# Mutating an antibody Fv against a UBA domain-containing protein

The binder covers a mostly helical surface on a UBA domain-containing protein from Oceanospirillaceae. The site comprises a short tyrosine-bearing loop, the helices on either side and part of a later helix, with leucines scattered among polar and charged side chains.

Target sequence: MDHNKLSTQLKQLLKQGYSKDEIRNLIIAPRAAVEQALCELQSQHNQQQQQARILRGQADFAISLRR

Starting Fv: VH: EVQLVESGGGLVQPGGSLRLSCAASGFTFSEHWMNWVRQAPGKGLEWVGEIKNDWTGYTTHYAESVKGRFTISRDDSKNSLYLQMNSLKTEDTAVYYCARFVLAGSKVGNSDAGKSPWGQGTTVTVSS VL: DIVMTQTPLSLSVTPGQPASISCKSSQSLLESFGITLLNWVLQKPGQSPQRLIYEASKRDSGVPDRFSGSGSGTDFTLKISRVEAEDVGVYYCMQILDLVTFGQGTKLEIK

The structures and binding effects described here may be plausible, but all are computed rather than measured. Numbering is sequential along each chain and follows no antibody scheme.

At the start, heavy-chain CDR-H2 sets W55 against target L14, K15, L41 and H45. CDR-H1 lies by target Q16, G17 and K20, while the CDR-H3 backbone hydrogen-bonds to target E22. Light-chain CDR-L1 reaches target residues including L13, Y18 and L26. This design is the first lead.

## 1. Light-chain S32K and I35L

This mutant's affinity is estimated to be close to that of the current lead. Light-chain residue 32 only grazes target Q16 as either serine or lysine. Light-chain L35 keeps isoleucine's contact with target L26 and adds Y18, to no evident benefit. Neither mutation is kept.

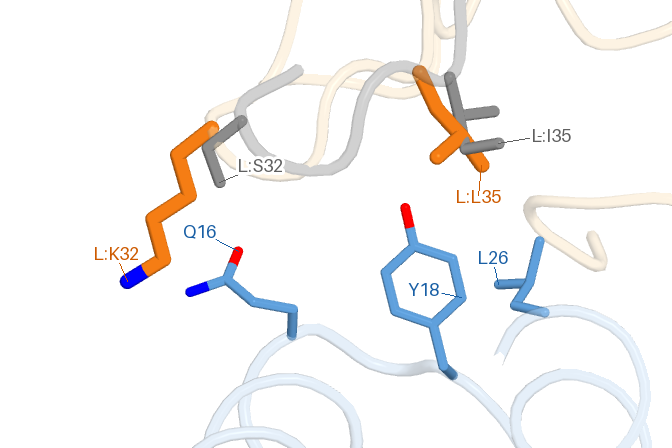
Light-chain S32K and I35L near target Q16, Y18 and L26, with old side chains gray, new ones orange and target residues blue. In every panel, a dashed line is a polar contact in that particular model; the discussion ignores those that don't recur across predictions.

## 2. Heavy-chain K107S

K107S is predicted to leave the Fv an equally good binder. The lysine merely brushes target N25, and serine makes no lasting contact, so the positive charge appears dispensable. The lead stands.

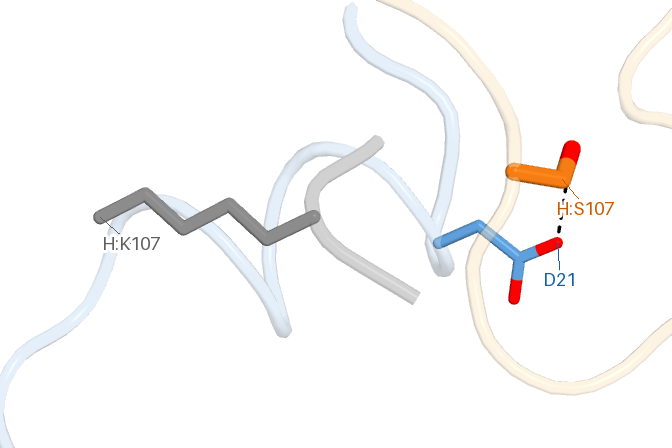
Heavy-chain K107S near target D21, with the old binder superposed on the new pose.

## 3. Heavy-chain D54H, W55Y and K107N; light-chain I35M

Under these mutations, modelled binding is far worse. In the lead, heavy-chain D54 hydrogen-bonds to target H45 beside the broad ring of heavy-chain W55, and light-chain I35 meets target L26. The mutant cannot be placed reliably, so its contacts are unknown. Since the other positions tolerated earlier changes, suspicion falls on the CDR-H2 pair. The set is dropped.

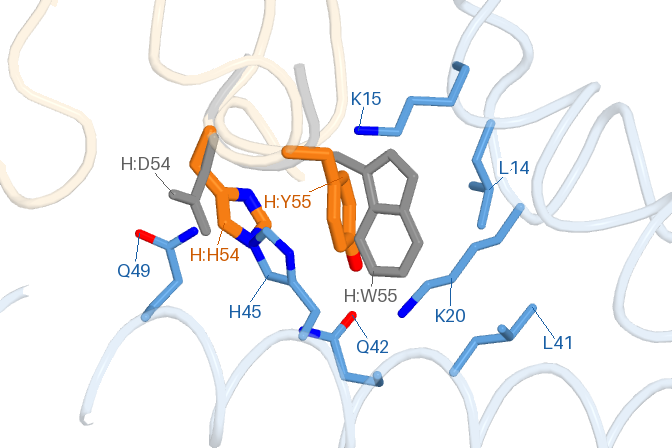
Heavy-chain D54H and W55Y overlaid on the earlier pose, near target L14, K15, L41 and H45.

## 4. Heavy-chain W33N, D54E and N110D; light-chain E31D

This form is expected to grip the target less tightly. Heavy-chain N33 trades tryptophan's packing on target Q16 and G17 for a hydrogen bond to the Q16 backbone. Heavy-chain E54 and light-chain D31 preserve the bonds to target H45 and Y18 respectively, and heavy-chain residue 110 remains without a stable partner. Lost packing or altered reach of the acidic groups could be responsible, but no mutation is isolated. None is kept.

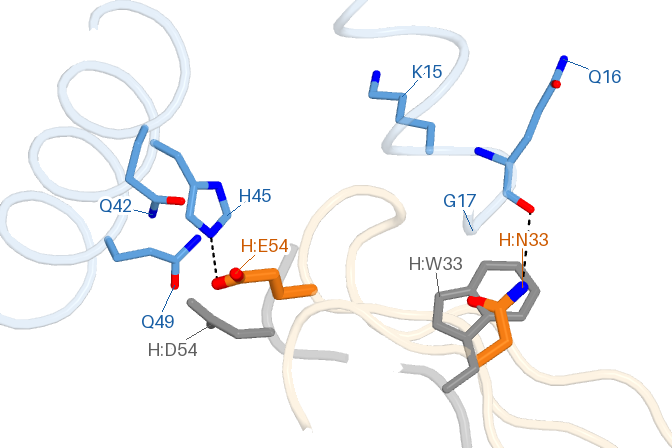
Heavy-chain W33N and D54E with target Q16, G17 and H45.

## 5. Heavy-chain W33F, W55F and A104G; light-chain L37A

Given these mutations, binding is expected to diminish. Heavy-chain F33 still covers target Q16 and G17, but heavy-chain F55 loses target L41 while picking up K11. Heavy-chain G104 retains the backbone bond to target E22 but, lacking a methyl group, loses L26. Light-chain A37 gives up a faint contact with target Y18. Every side chain shrinks, so reduced nonpolar contact is a plausible cause. The lead is unchanged.

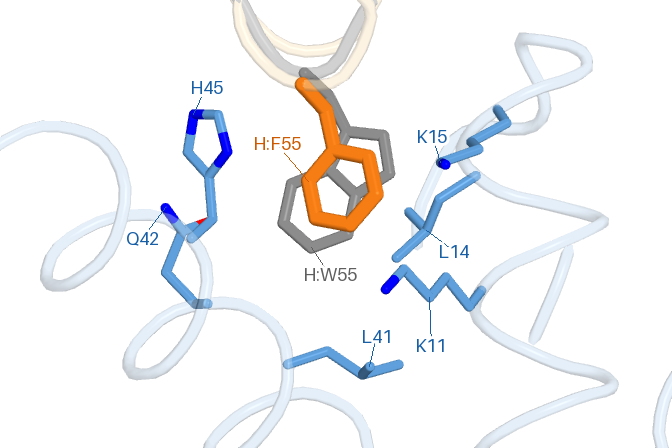
Heavy-chain W55F among target K11, L14, K15, L41 and H45.

## 6. Heavy-chain E31S, W55Q, S106D and S111K

This mutant gives a large predicted affinity loss and no trustworthy pose. In the lead, heavy-chain E31 rests on target K20, heavy-chain S106 bonds to target N25, and heavy-chain S111 skims target D21. Polar glutamine may be a poor substitute for tryptophan against target L14 and L41, though the other mutations could contribute. All are discarded.

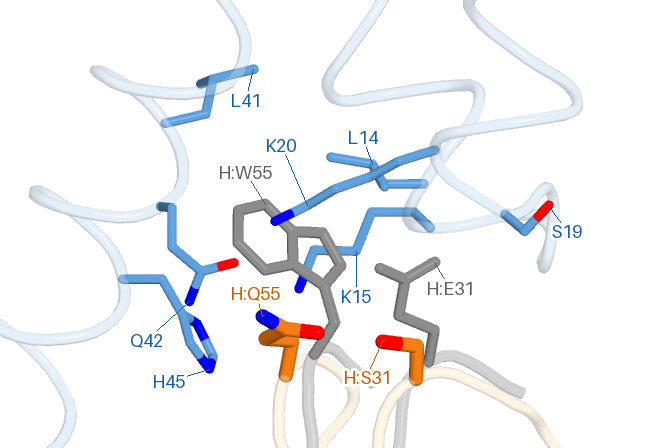
Heavy-chain E31S and W55Q overlaid on the earlier pose, near target L14, K20, L41 and H45.

## 7. Heavy-chain A113Y

The A113Y mutant's estimated affinity is near that of the current lead. Alanine sits against target D21, whereas tyrosine finds no persistent partner, suggesting that this small contact matters little. Alanine stays.

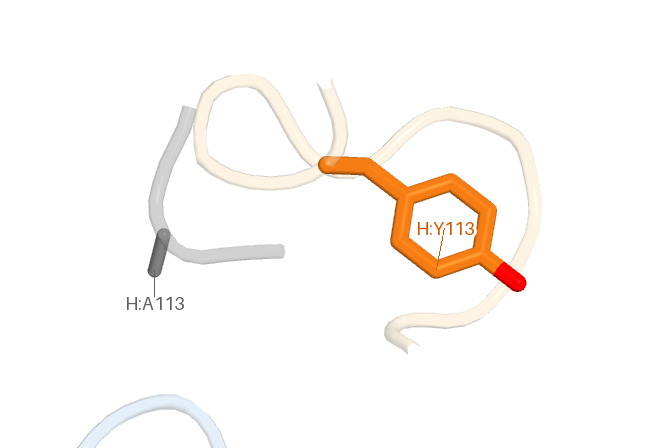
Heavy-chain A113Y, with the old binder superposed on the new pose and no target residue near enough to draw.

## 8. Heavy-chain S106N; light-chain I35V

These mutations leave predicted binding about as strong as before. Heavy-chain N106 loses serine's hydrogen bond to target N25, while the shorter light-chain V35 still reaches target L26. The bond seems to be expendable, and the lead stands.

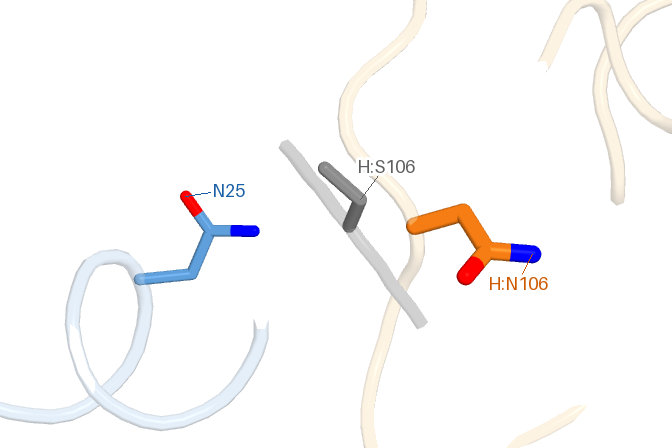
Heavy-chain S106N beside target N25.

## 9. Heavy-chain W33T

Under W33T, computed binding is better. Tryptophan lies across target Q16 and G17, while threonine scarcely reaches G17. Around it, heavy-chain K52 gains a hydrogen bond to the target Q16 backbone, heavy-chain W55 adds target Q42, and light-chain F33 adds target L26. Other contacts lapse, including the bond from light-chain E31 to target Y18. Threonine may let the loops settle differently, although smaller residues here bring no gain in the combinations of mutants 4 and 5. This mutant becomes the current lead.

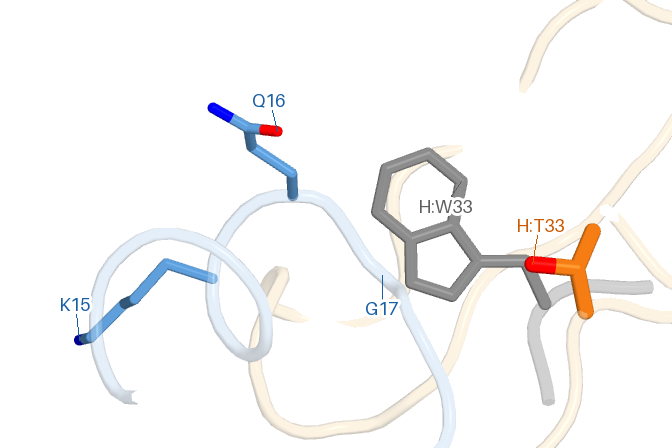
Heavy-chain W33T beside target K15, Q16 and G17.

## 10. Heavy-chain N53Q and W55S

This form is predicted to hold the target less tightly. Heavy-chain Q53 replaces glancing contacts with a hydrogen bond to the target Y18 backbone. Heavy-chain S55, however, keeps only target L14, losing L41, Q42 and H45. New hydrogen bonds apparently fail to make up for the missing ring, though N53Q may carry its own cost. Both mutations are dropped.

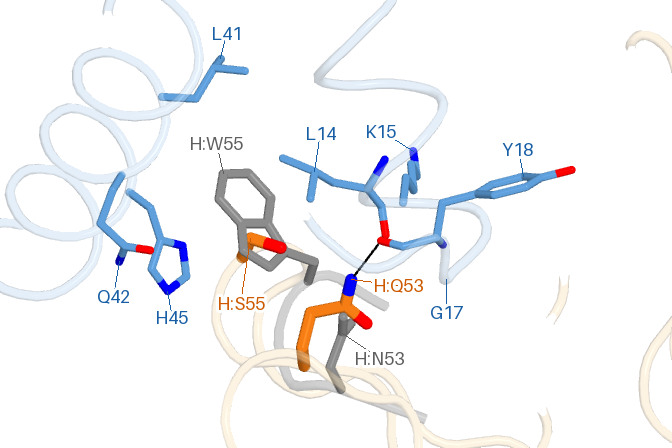
Heavy-chain N53Q and W55S with target L14, Y18, L41, Q42 and H45.

## 11. Heavy-chain S106L

Given S106L, binding is expected to be essentially unaltered. Serine only brushes target N25 in the current lead, while leucine lies against D21, E22 and N25. Covering such polar residues with a hydrocarbon probably earns little. Serine stays.

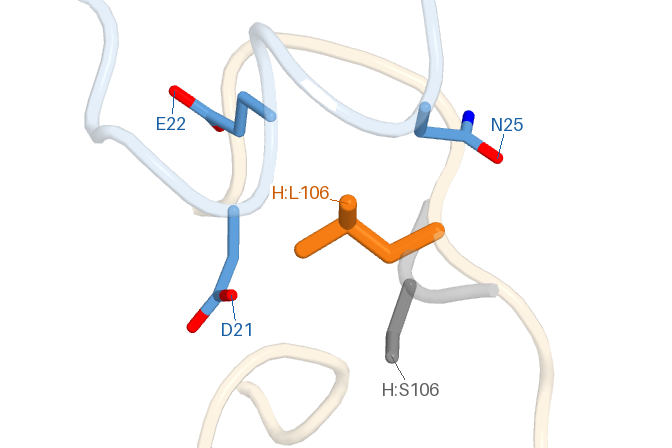
Heavy-chain S106L with target D21, E22 and N25.

## 12. Heavy-chain L103K and A113L

This pair yields a predicted affinity gain. Heavy-chain K103 no longer packs against target E22 as leucine does, but keeps the backbone bond to it and the contact with Y18. Heavy-chain L113 extends alanine's contact with target D21 to E22, and heavy-chain E31 and H32 now meet target S19. Lysine's charge may suit this acidic neighborhood, but no salt bridge appears, and neither mutation is tested alone. Both enter the lead.

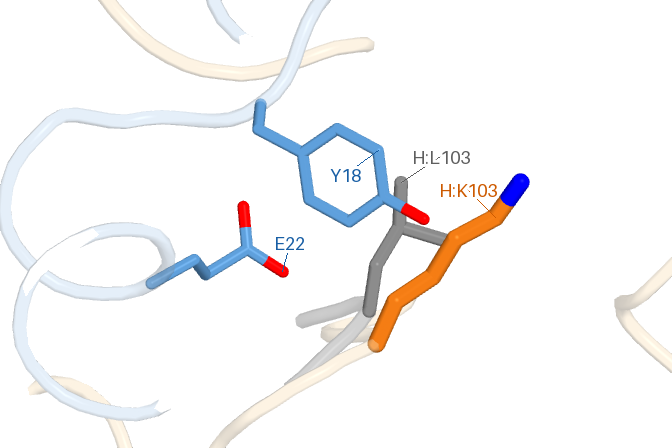
Heavy-chain L103K with target Y18 and E22.

## 13. Heavy-chain T33Y, K52R and T56A; light-chain F33V

This mutant's affinity is estimated to be higher than that of the current lead. Where threonine hardly reaches the target, heavy-chain Y33 covers target K15, Q16 and G17 and hydrogen-bonds to the K15 backbone. Heavy-chain R52 loses lysine's bond to target Q16, and heavy-chain residue 56 remains peripheral. Light-chain V33 keeps target L13 and L26 but loses I27.

Elsewhere, heavy-chain N53 and K103 gain bonds to the backbone of target L14 and Q16 respectively, while CDR-H3 sheds contacts with target N25 and L26. Tyrosine's pairing of a ring with a hydroxyl is an attractive explanation, but the credit belongs to the set. All four mutations carry forward.

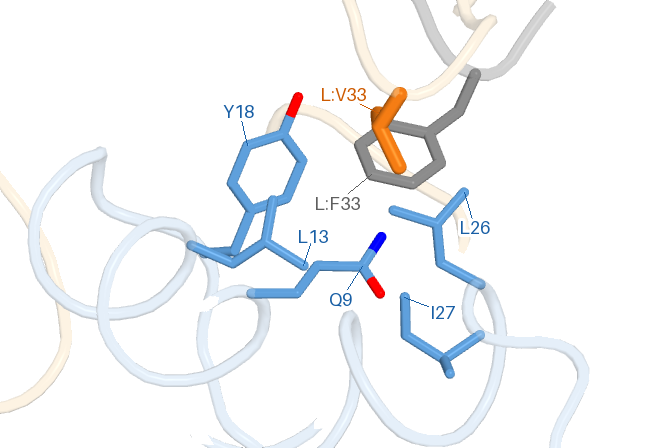
Light-chain F33V with target L13, Y18, L26 and I27.

## 14. Heavy-chain A104H; light-chain L37M

These mutations are predicted to leave a comparably good binder. Heavy-chain H104 retains alanine's contacts with target Y18 and E22 and adds N25 and L26. Light-chain residue 37 grazes target Y18 either way. Losses elsewhere, including light-chain V33 against target L13, may offset the additions. The lead stands.

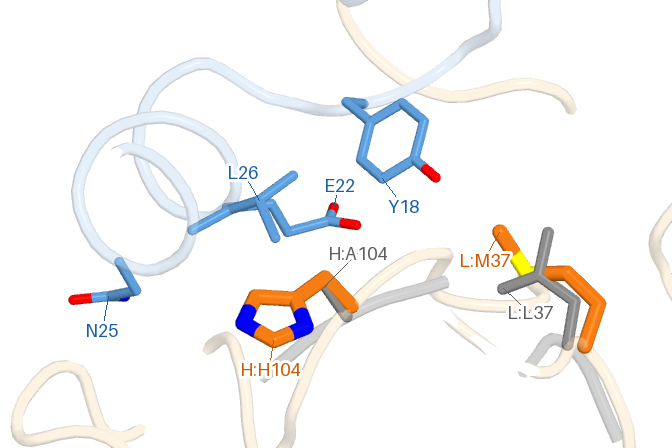
Heavy-chain A104H and light-chain L37M with target Y18, E22, N25 and L26.

## 15. Heavy-chain N53M and G105N

Under this pair, predicted binding is far worse. Heavy-chain M53 touches target G17 but lacks the amide that bonds to the L14 backbone. Heavy-chain Y33 also loses its bond to target K15 and its packing on Q16. Heavy-chain N105 gains a backbone bond to target N25, which glycine only skims. Disruption of the bonds to target L14 and K15 is a likely cause, though replacing a flexible glycine could also strain CDR-H3. Neither mutation is kept.

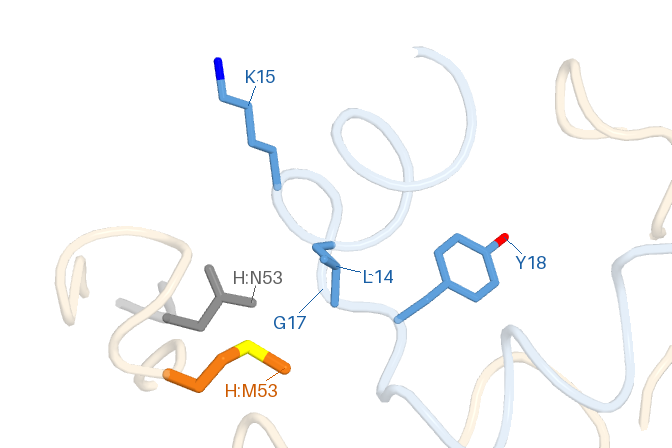
Heavy-chain N53M with target L14, K15, G17 and Y18.

## What this target wants from a binder

The best design is mutant 13, predicted to bind far better than the start. Relative to the starting Fv, it carries heavy-chain W33Y, K52R, T56A, L103K and A113L, plus light-chain F33V.

Final Fv: VH: EVQLVESGGGLVQPGGSLRLSCAASGFTFSEHYMNWVRQAPGKGLEWVGEIRNDWAGYTTHYAESVKGRFTISRDDSKNSLYLQMNSLKTEDTAVYYCARFVKAGSKVGNSDLGKSPWGQGTTVTVSS VL: DIVMTQTPLSLSVTPGQPASISCKSSQSLLESVGITLLNWVLQKPGQSPQRLIYEASKRDSGVPDRFSGSGSGTDFTLKISRVEAEDVGVYYCMQILDLVTFGQGTKLEIK

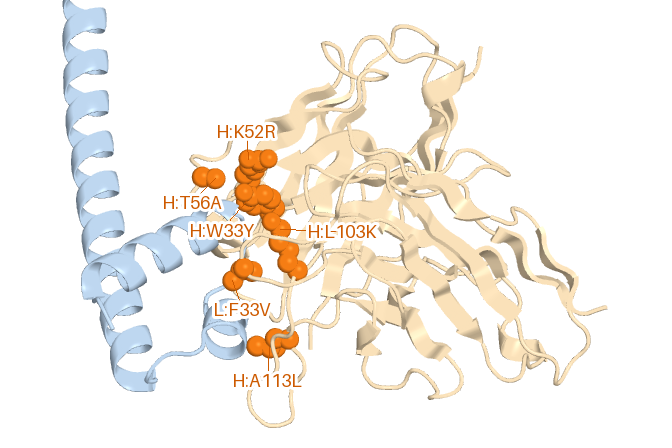
The final complex, with the target pale blue, the binder pale orange and side chains that differ from the start as orange spheres.

The predictions favor hydrogen-bond donors facing the backbone of target L14, K15 and Q16, supplied here by heavy-chain N53, Y33 and K103. They also favor a broad aromatic ring, heavy-chain W55, spanning target L14, L41 and H45, with heavy-chain D54 bonding to that histidine. The backbone of heavy-chain residues 103 and 104 holds target E22. Light-chain E31 offers target Y18 a polar partner, while aliphatic light-chain V33 and I35 cover target L13, L26 and Y18.

The predictions argue against replacing heavy-chain W55 or N53: every such mutant fares worse, although each carries other mutations too. Extra bulk at heavy-chain 104 or 106 adds contacts around target N25 without a predicted gain. Heavy-chain position 33 follows no simple size rule, since threonine improves on tryptophan and tyrosine then features in the best combination, so its side chain is best chosen together with its neighbors.